# Designing a minibinder against a RelB/DinJ family antitoxin

The target is a bacterial type II toxin-antitoxin system antitoxin of the RelB/DinJ family.

Target sequence: MASTPTNLTIPIDPELKAQAKALFDELGLSLSGACNIFLRQAVREGRIPFEITLNSPAGKNAAPSESKK

Starting binder: EKKSTAEIIKEAISTARRVLERIKSGEDSGSPDEIAAEILMAYLIGIAAYILAARNGNEELAREAAELIKEVREVM

In silico complex, binder last:
Amino acid sequence: MASTPTNLTIPIDPELKAQAKALFDELGLSLSGACNIFLRQAVREGRIPFEITLNSPAGKNAAPSESKK
Amino acid sequence: EKKSTAEIIKEAISTARRVLERIKSGEDSGSPDEIAAEILMAYLIGIAAYILAARNGNEELAREAAELIKEVREVM
């Protein structure tokens, strides 16, 4: 939003980055947003969190789809 | 032009595995920081892929995502 944030620029496989972005777009989250959430969580807990949800705090995961009838 | 959610998941897992294979074989020429970033990105891919596959009822892709997560944890 403001231009105060800094950028983290680390060379990584460009296809890896693009695929991650496509997945997070499907979850309704930007790649940078997902990375910031993960980093904040990992720093706060001092470990790699497995159960990070990528949904916004205002939303929930959609109900699971069973099978089509 | 338009990819299905299943195709997006499958391609992301495939790409992450390829990168992990390069790291595990010692063929990744990146610095330790670059390799760590790739490992973390592969982990995030695994988590997102698992959530999306489970939402779509795609048990095969959910299992593949879980396997990717296990592979990432082995190199962490």

All structures and outcomes here are computational predictions about the binding interface, with nothing measured experimentally.

## Glutamine in place of Ile9, serine in place of Ala12, valine in place of Arg55

In the binder's first helix, Ala12 rests against target Gln19 and Leu23, and Ile9 grazes Leu23. Arg55, in the second helix, brushes target Leu27 and Asn55.

Together the replacements are predicted to be severely damaging, and the starting design remains the running best. The mutant cannot be placed reliably on the target. Added polarity beside Leu23 may be responsible, but no replacement is tested alone.

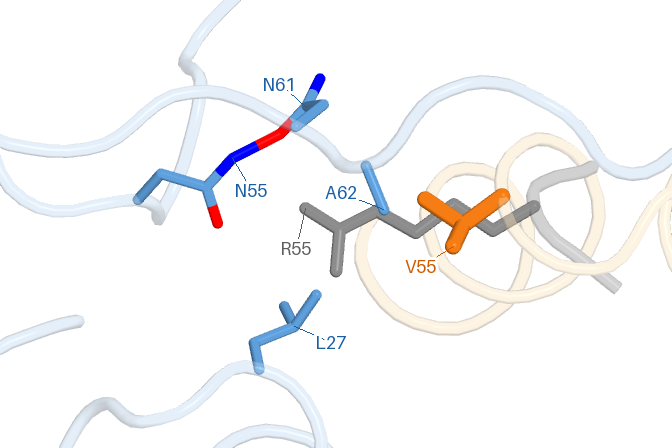
Valine (orange) in place of Arg55 (gray), overlaid on the earlier pose, with target residues including Leu27 and Asn55 in blue. The close-ups each come from a single predicted structure, whose polar contacts are dashed; the description keeps to bonds found in a majority of the models.

## Arginine in place of Leu44

Leu44, midway along the binder's second helix, lies against target Phe24 and Phe38. With arginine there, the modelled interface deteriorates sharply. No dependable binding arrangement emerges, probably because a charge is costly to bury in this hydrophobic patch.

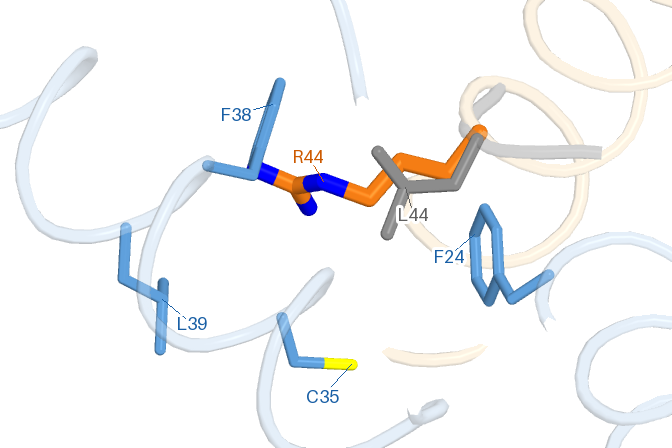
Arginine in place of Leu44, overlaid on the earlier pose beside target Phe24, Cys35 and Phe38.

## Leucine in place of Arg22

Binder Arg22, in the first helix, forms a salt bridge with target Asp13. Leucine is predicted to be tolerated, but is not adopted. It makes no lasting contact, and binder Glu38 loses its packing against target Ile12. This salt bridge appears dispensable, as charge pairs near solvent often are.

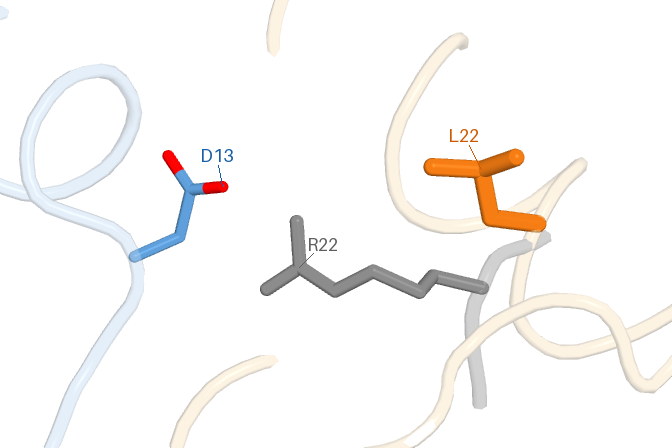
Leucine in place of Arg22, with target Asp13.

## Leucine in place of Tyr43

Tyr43, in the binder's second helix, touches target Phe38 and Ile48 and hydrogen-bonds to the backbone of Pro49. The modelled interface improves with leucine, and this mutant becomes the running best.

Leu43 keeps the contact with target Phe38 and trades the others for Phe50. A compact hydrophobic side chain may fit these rings well enough to outweigh the lost hydrogen bond.

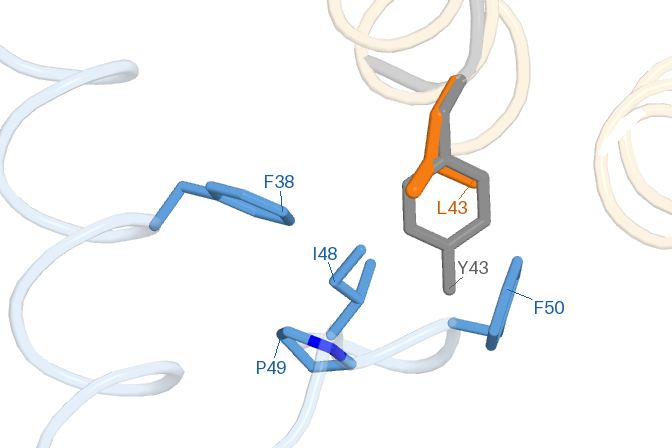
Leucine in place of Tyr43, with the old binder overlaid on the new pose, near target Phe38, Ile48, Pro49 and Phe50.

## Glycine in place of Glu74

Glu74, in the binder's third helix, has no persistent contact with the target. The prediction is essentially unchanged, and glycine is not kept. It too makes no contact, which probably explains the result, although binder Ile51 now reaches target Leu27.

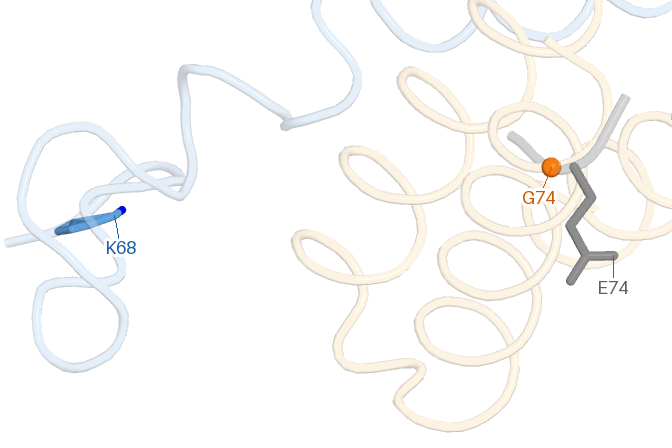
Glycine in place of Glu74, with target Lys68.

## Glutamine in place of Glu11, asparagine in place of Tyr50, glutamine in place of Arg55

These binder residues only skim the target: Glu11 at Gln19, Tyr50 at Ser65 and Arg55 at Leu27. The combination is predicted to be tolerated, and the running best stands. Both glutamines retain the light contacts, while Asn50 has none. Such peripheral positions seem to accept other polar side chains.

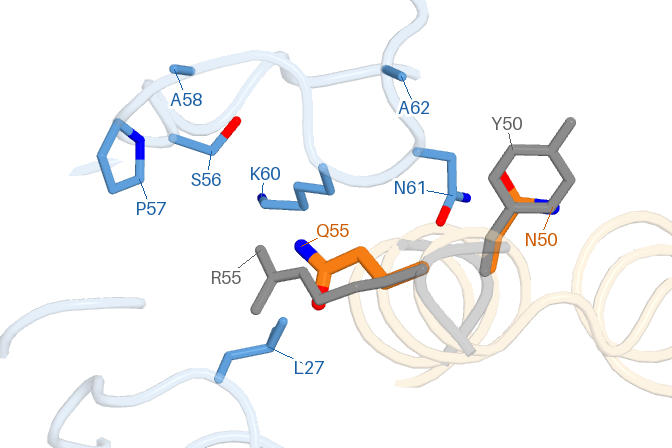
Glutamine in place of Arg55 and asparagine in place of Tyr50, with target residues including Leu27, Ser56 and Pro57.

## Valine in place of Ala37

Ala37, in the binder's second helix, sits against target Ile10. Valine leaves the modelled interface about as good as before and is not retained. It reaches target Ile12 as well, so there seems to be room for a larger side chain but little reward for it.

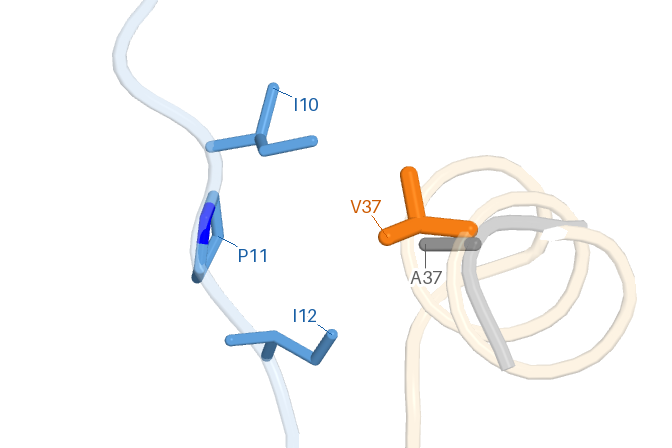
Valine in place of Ala37, beside target Ile10, Pro11 and Ile12.

## Glycine in place of Ala48

The methyl group of binder Ala48, in the second helix, meets target Leu23 and Phe24. Removing it is predicted to be advantageous, and Gly48 joins the running best.

Glycine only grazes target Leu23, Phe24 and Leu27, but the surrounding packing shifts. Binder Leu40, Ala49 and Ile51 gain contacts with target Ile48, Leu23 and Leu27, respectively, while binder Ile8 and Leu52 lose Leu23. Glycine usually costs helix stability, but here it may let the helix settle more snugly against the target.

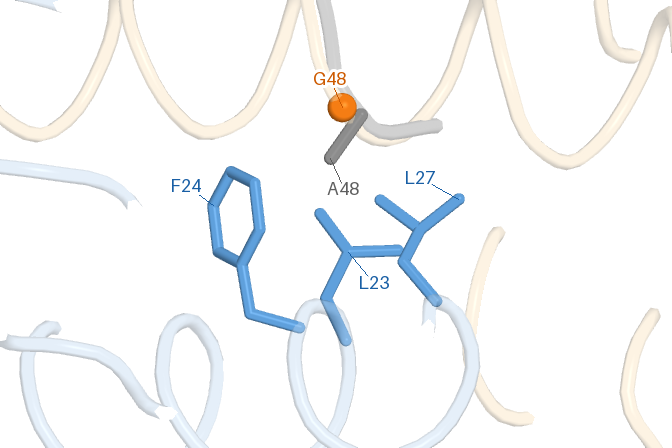
Glycine in place of Ala48, facing target Leu23, Phe24 and Leu27.

## Methionine in place of Ile8, lysine in place of Ile45, asparagine in place of Gly48

Binder Ile8 contacts target Ala22 and Glu26, Ile45 nestles among target Leu16, Ala20 and Leu23, and Gly48 lies close to target Leu23, Phe24 and Leu27.

The predicted damage is severe, and the mutant, which finds no reliable placement, is dropped. Lysine would bring charge into a hydrophobic site and asparagine could crowd a tight one, though their effects cannot be separated from each other or from methionine's.

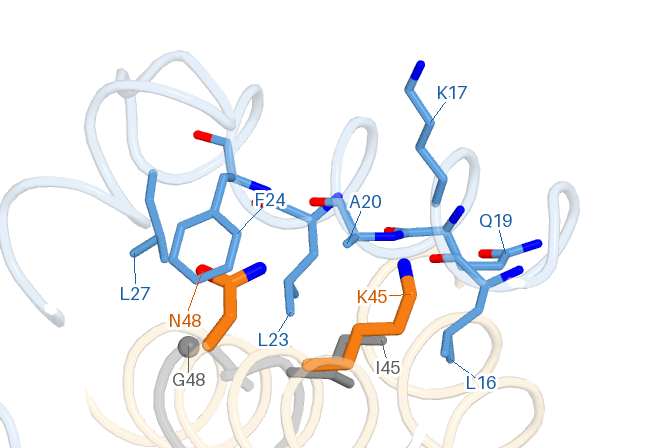
Lysine in place of Ile45 and asparagine in place of Gly48, overlaid on the earlier pose near target Leu16, Ala20, Leu23 and Phe24.

## Methionine in place of Leu44

In the running best, Leu44 touches target Phe24, Cys35 and Phe38. Methionine is predicted to be tolerated, although leucine stays. Met44 keeps those partners and adds target Ala34, suggesting that a flexible hydrophobic chain fills the site about equally well.

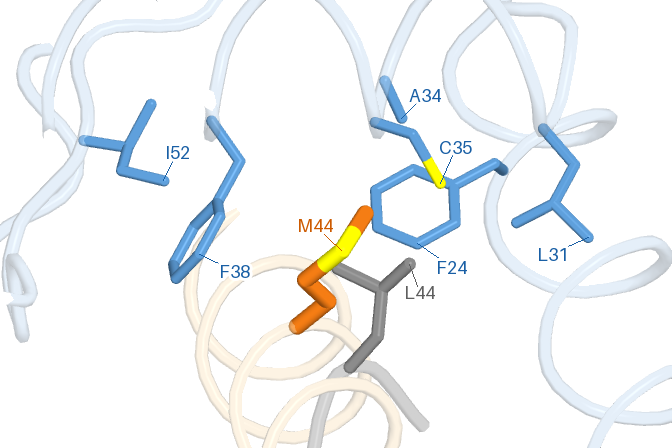
Methionine in place of Leu44, among target Phe24, Ala34, Cys35 and Phe38.

## Phenylalanine in place of Leu44

The same binder leucine, against target Phe24, Cys35 and Phe38, now gives way to an aromatic ring. The modelled interface deteriorates, so the replacement is discarded.

Phe44 has the same partners, and binder Ile8 regains target Leu23, so the contacts do not explain the decline. The rigid ring may fit less comfortably than leucine or methionine.

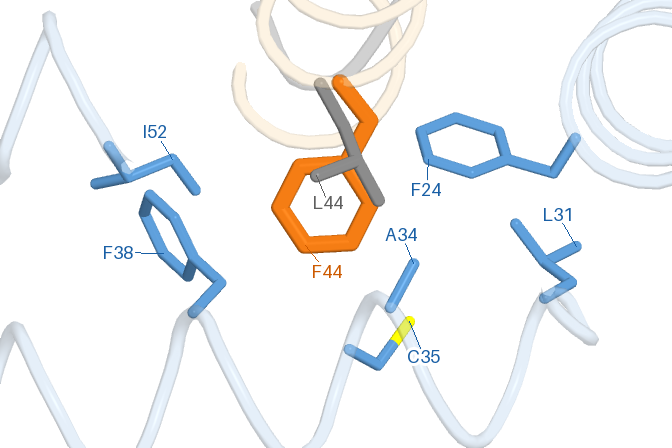
Phenylalanine in place of Leu44, among target Phe24, Cys35 and Phe38.

## Leucine in place of Arg73

From the binder's third helix, Arg73 leans on target Phe50. Leucine is predicted to be damaging and is not kept. It loses that contact, binder Leu43 and Met76 also part from Phe50, and binder Leu40 leaves target Ile48. Arginine's long side chain may help hold this target loop against the binder.

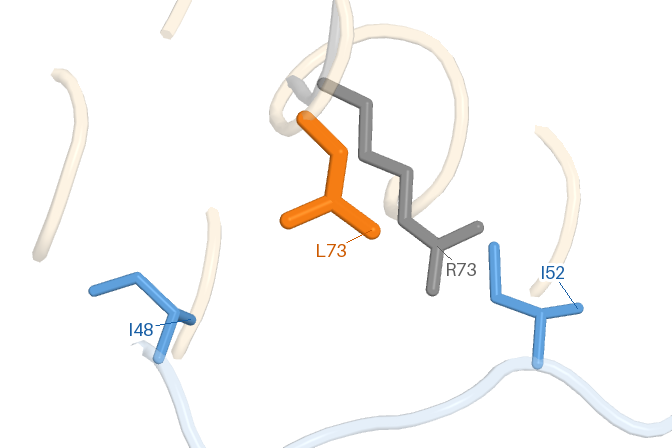
Leucine in place of Arg73, with the old binder overlaid on the new pose, near target Ile48 and Ile52.

## Leucine in place of Ile9, isoleucine in place of Arg18, glycine in place of Arg55

Binder Arg18 forms a salt bridge with target Glu15. Ile9 lightly touches target Leu23, as Arg55 does target Leu27 and Asn55. The modelled interface deteriorates greatly, leaving the running best as it is.

Leu9 still grazes Leu23, but Ile18 and Gly55 have no stable partners, and binder Leu40 and Ile51 lose target Ile48 and Leu27. The missing salt bridge and a helix loosened by glycine are both plausible causes.

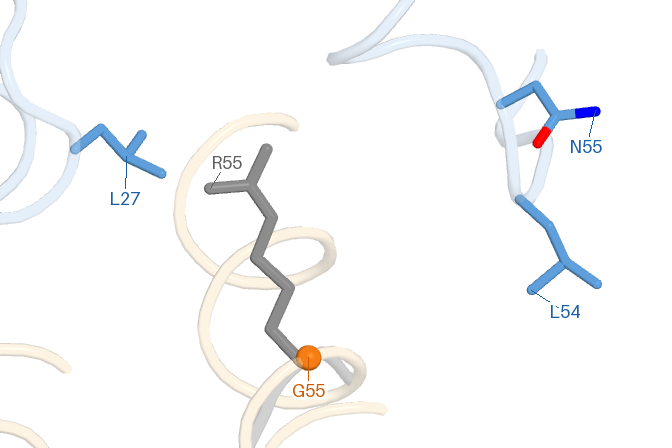
Glycine in place of Arg55, with target Leu27, Leu54 and Asn55.

## Arginine in place of Leu52

Leu52, late in the binder's second helix, rests on target Glu26 and Leu27. Arginine is predicted to be highly damaging and is rejected.

Arg52 retains Leu27 but forms no salt bridge with Glu26. Elsewhere, binder Ala12 gains target Gln19, while Leu40 loses target Ile48. The site apparently favors hydrophobic packing despite the nearby acid.

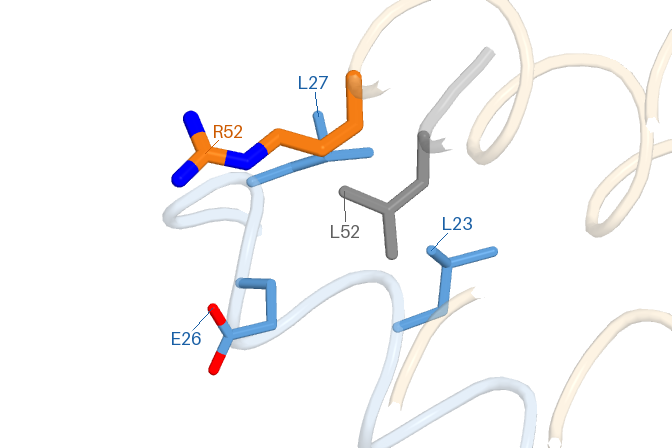
Arginine in place of Leu52, beside target Leu23, Glu26 and Leu27.

## Valine in place of Thr15, methionine in place of Leu44, glutamine in place of Arg55

Thr15, in the binder's first helix, lies against target Glu15, Leu16 and Gln19. Leu44 contacts target Phe24, Cys35 and Phe38, and Arg55 skims target Leu27 and Asn55.

The modelled interface deteriorates drastically, with no trustworthy placement, and the mutant is set aside. Because Met44 and Gln55 are tolerated in earlier mutants, suspicion falls on Val15, which removes a hydroxyl beside polar target residues. A combined effect remains possible.

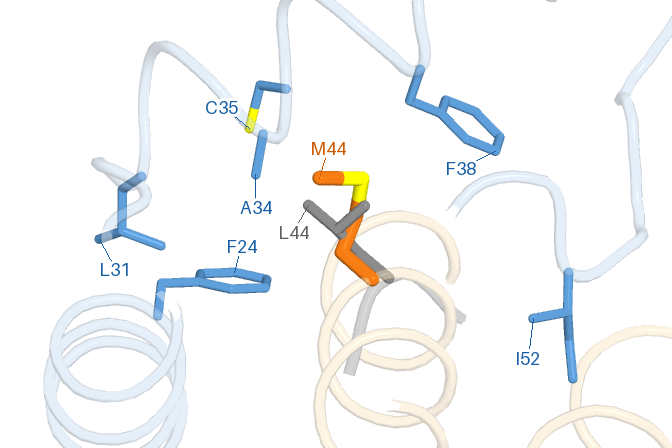
Methionine in place of Leu44, with target Phe24, Leu31, Cys35 and Phe38.

## Serine in place of Glu34

Glu34, early in the binder's second helix, rests against target Pro11. Serine is predicted to be advantageous and is carried forward. It hydrogen-bonds to the Pro11 backbone, and binder Val19 gains contact with target Asp13. A short polar side chain probably helps secure this target loop.

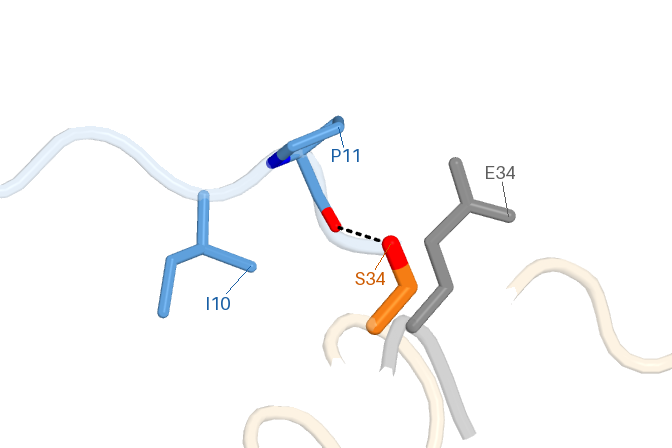
Serine in place of Glu34, beside target Ile10 and Pro11.

## Valine in place of Glu38

One turn along, binder Glu38 lies against target Ile12 and Leu16 and hydrogen-bonds to the backbone of Asp13. With valine the modelled interface deteriorates, so glutamate stays.

Val38 keeps only Leu16. Binder Ser34 loses its hydrogen bond, and binder Val19 loses target Asp13 and Leu16. Glutamate's reach and hydrogen bonding seem to position the loop for its neighbors.

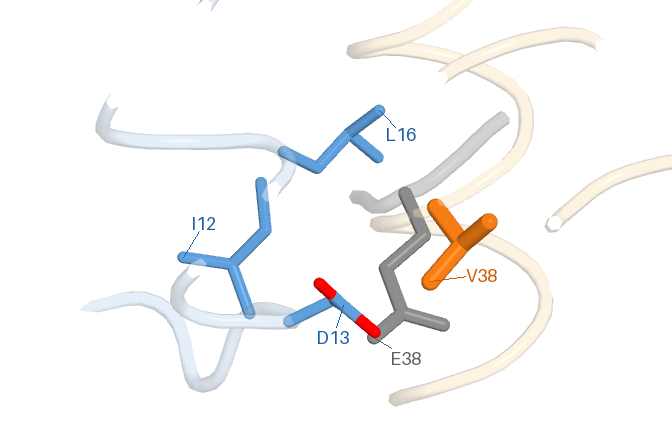
Valine in place of Glu38, near target Ile12, Asp13 and Leu16.

## Alanine in place of Glu11

Glu11, in the binder's first helix, makes glancing contact with target Gln19. Alanine makes little predicted difference and is not adopted. It grazes Gln19 too, suggesting that the charge contributes little.

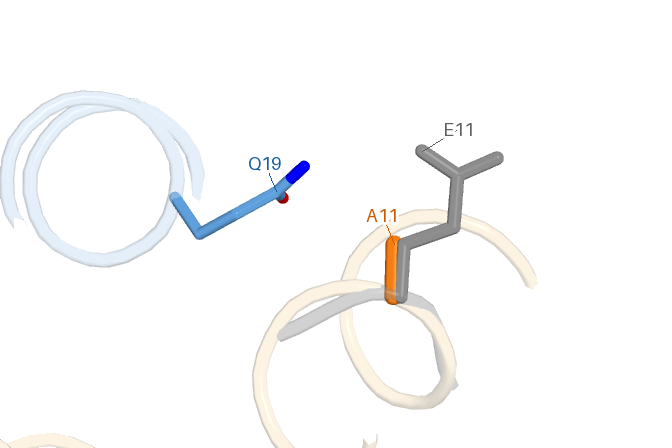
Alanine in place of Glu11, beside target Gln19.

## Lysine in place of Thr5, methionine in place of Leu44, arginine in place of Tyr50

Binder Thr5, early in the first helix, hydrogen-bonds to target Glu26. Leu44 meets target Phe24, Cys35 and Phe38, and Tyr50 now rests on target Pro64. The modelled interface improves, and all three replacements enter the running best.

Lys5 forms a salt bridge with Glu26, Met44 adds target Ala34, and Arg50 brushes target Glu51. Methionine alone is neutral in an earlier mutant, so the new positive charges near target acids may explain the gain, but neither is isolated.

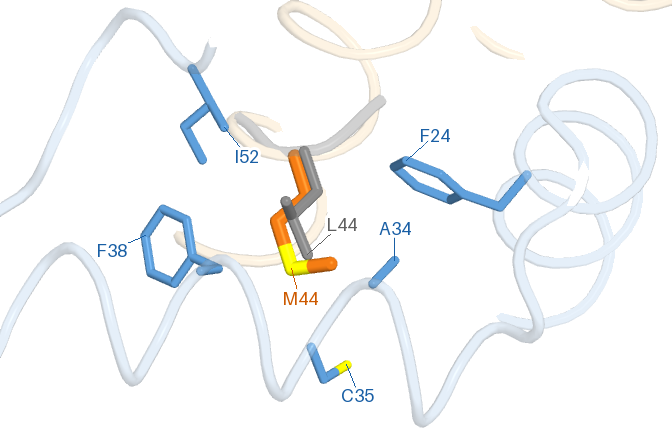
Methionine in place of Leu44, surrounded by target Phe24, Ala34, Cys35 and Phe38.

## The overall best design

The best design carries Lys5, Ser34, Leu43, Met44, Gly48 and Arg50. Its interface is confidently modelled and is predicted to be far better than that of the starting design.

Final binder: EKKSKAEIIKEAISTARRVLERIKSGEDSGSPDSIAAEILMALMIGIGARILAARNGNEELAREAAELIKEVREVM

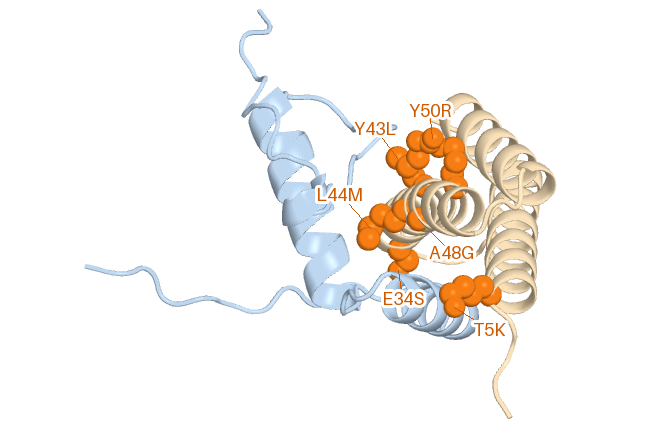
The final complex, with the target pale blue, the binder pale orange and side chains that differ from the start as orange spheres.

## What this target wants from a binder

The predictions favor a hydrophobic face on the binder's second helix. Met41 and Ile45 cover target Leu16 and Ala20, positions 40, 43 and 44 gather around target Phe38, and Ile51 and Leu52 meet target Leu27. Fit appears to matter more than bulk: leucine is preferred to tyrosine at 43, leucine or methionine to phenylalanine at 44, and glycine to alanine at 48.

Around this core, the models favor binder side chains that hold the target's loops. Ser34 and Glu38 hydrogen-bond to the target backbone, and the long Arg73 lies against target Phe50. On the first helix, Lys5 and Arg18 pair with target Glu26 and Glu15, and Thr15 looks worth keeping, although evidence for these three comes only from combined replacements. Binder positions 11, 22, 37 and 74 accept the replacements tried.

The predictions argue against arginine at binder positions 44 or 52, and against exchanging Glu38 or Arg73 for shorter hydrophobic residues. Less certainly, they also disfavor charge at 45 and a larger polar side chain at 48.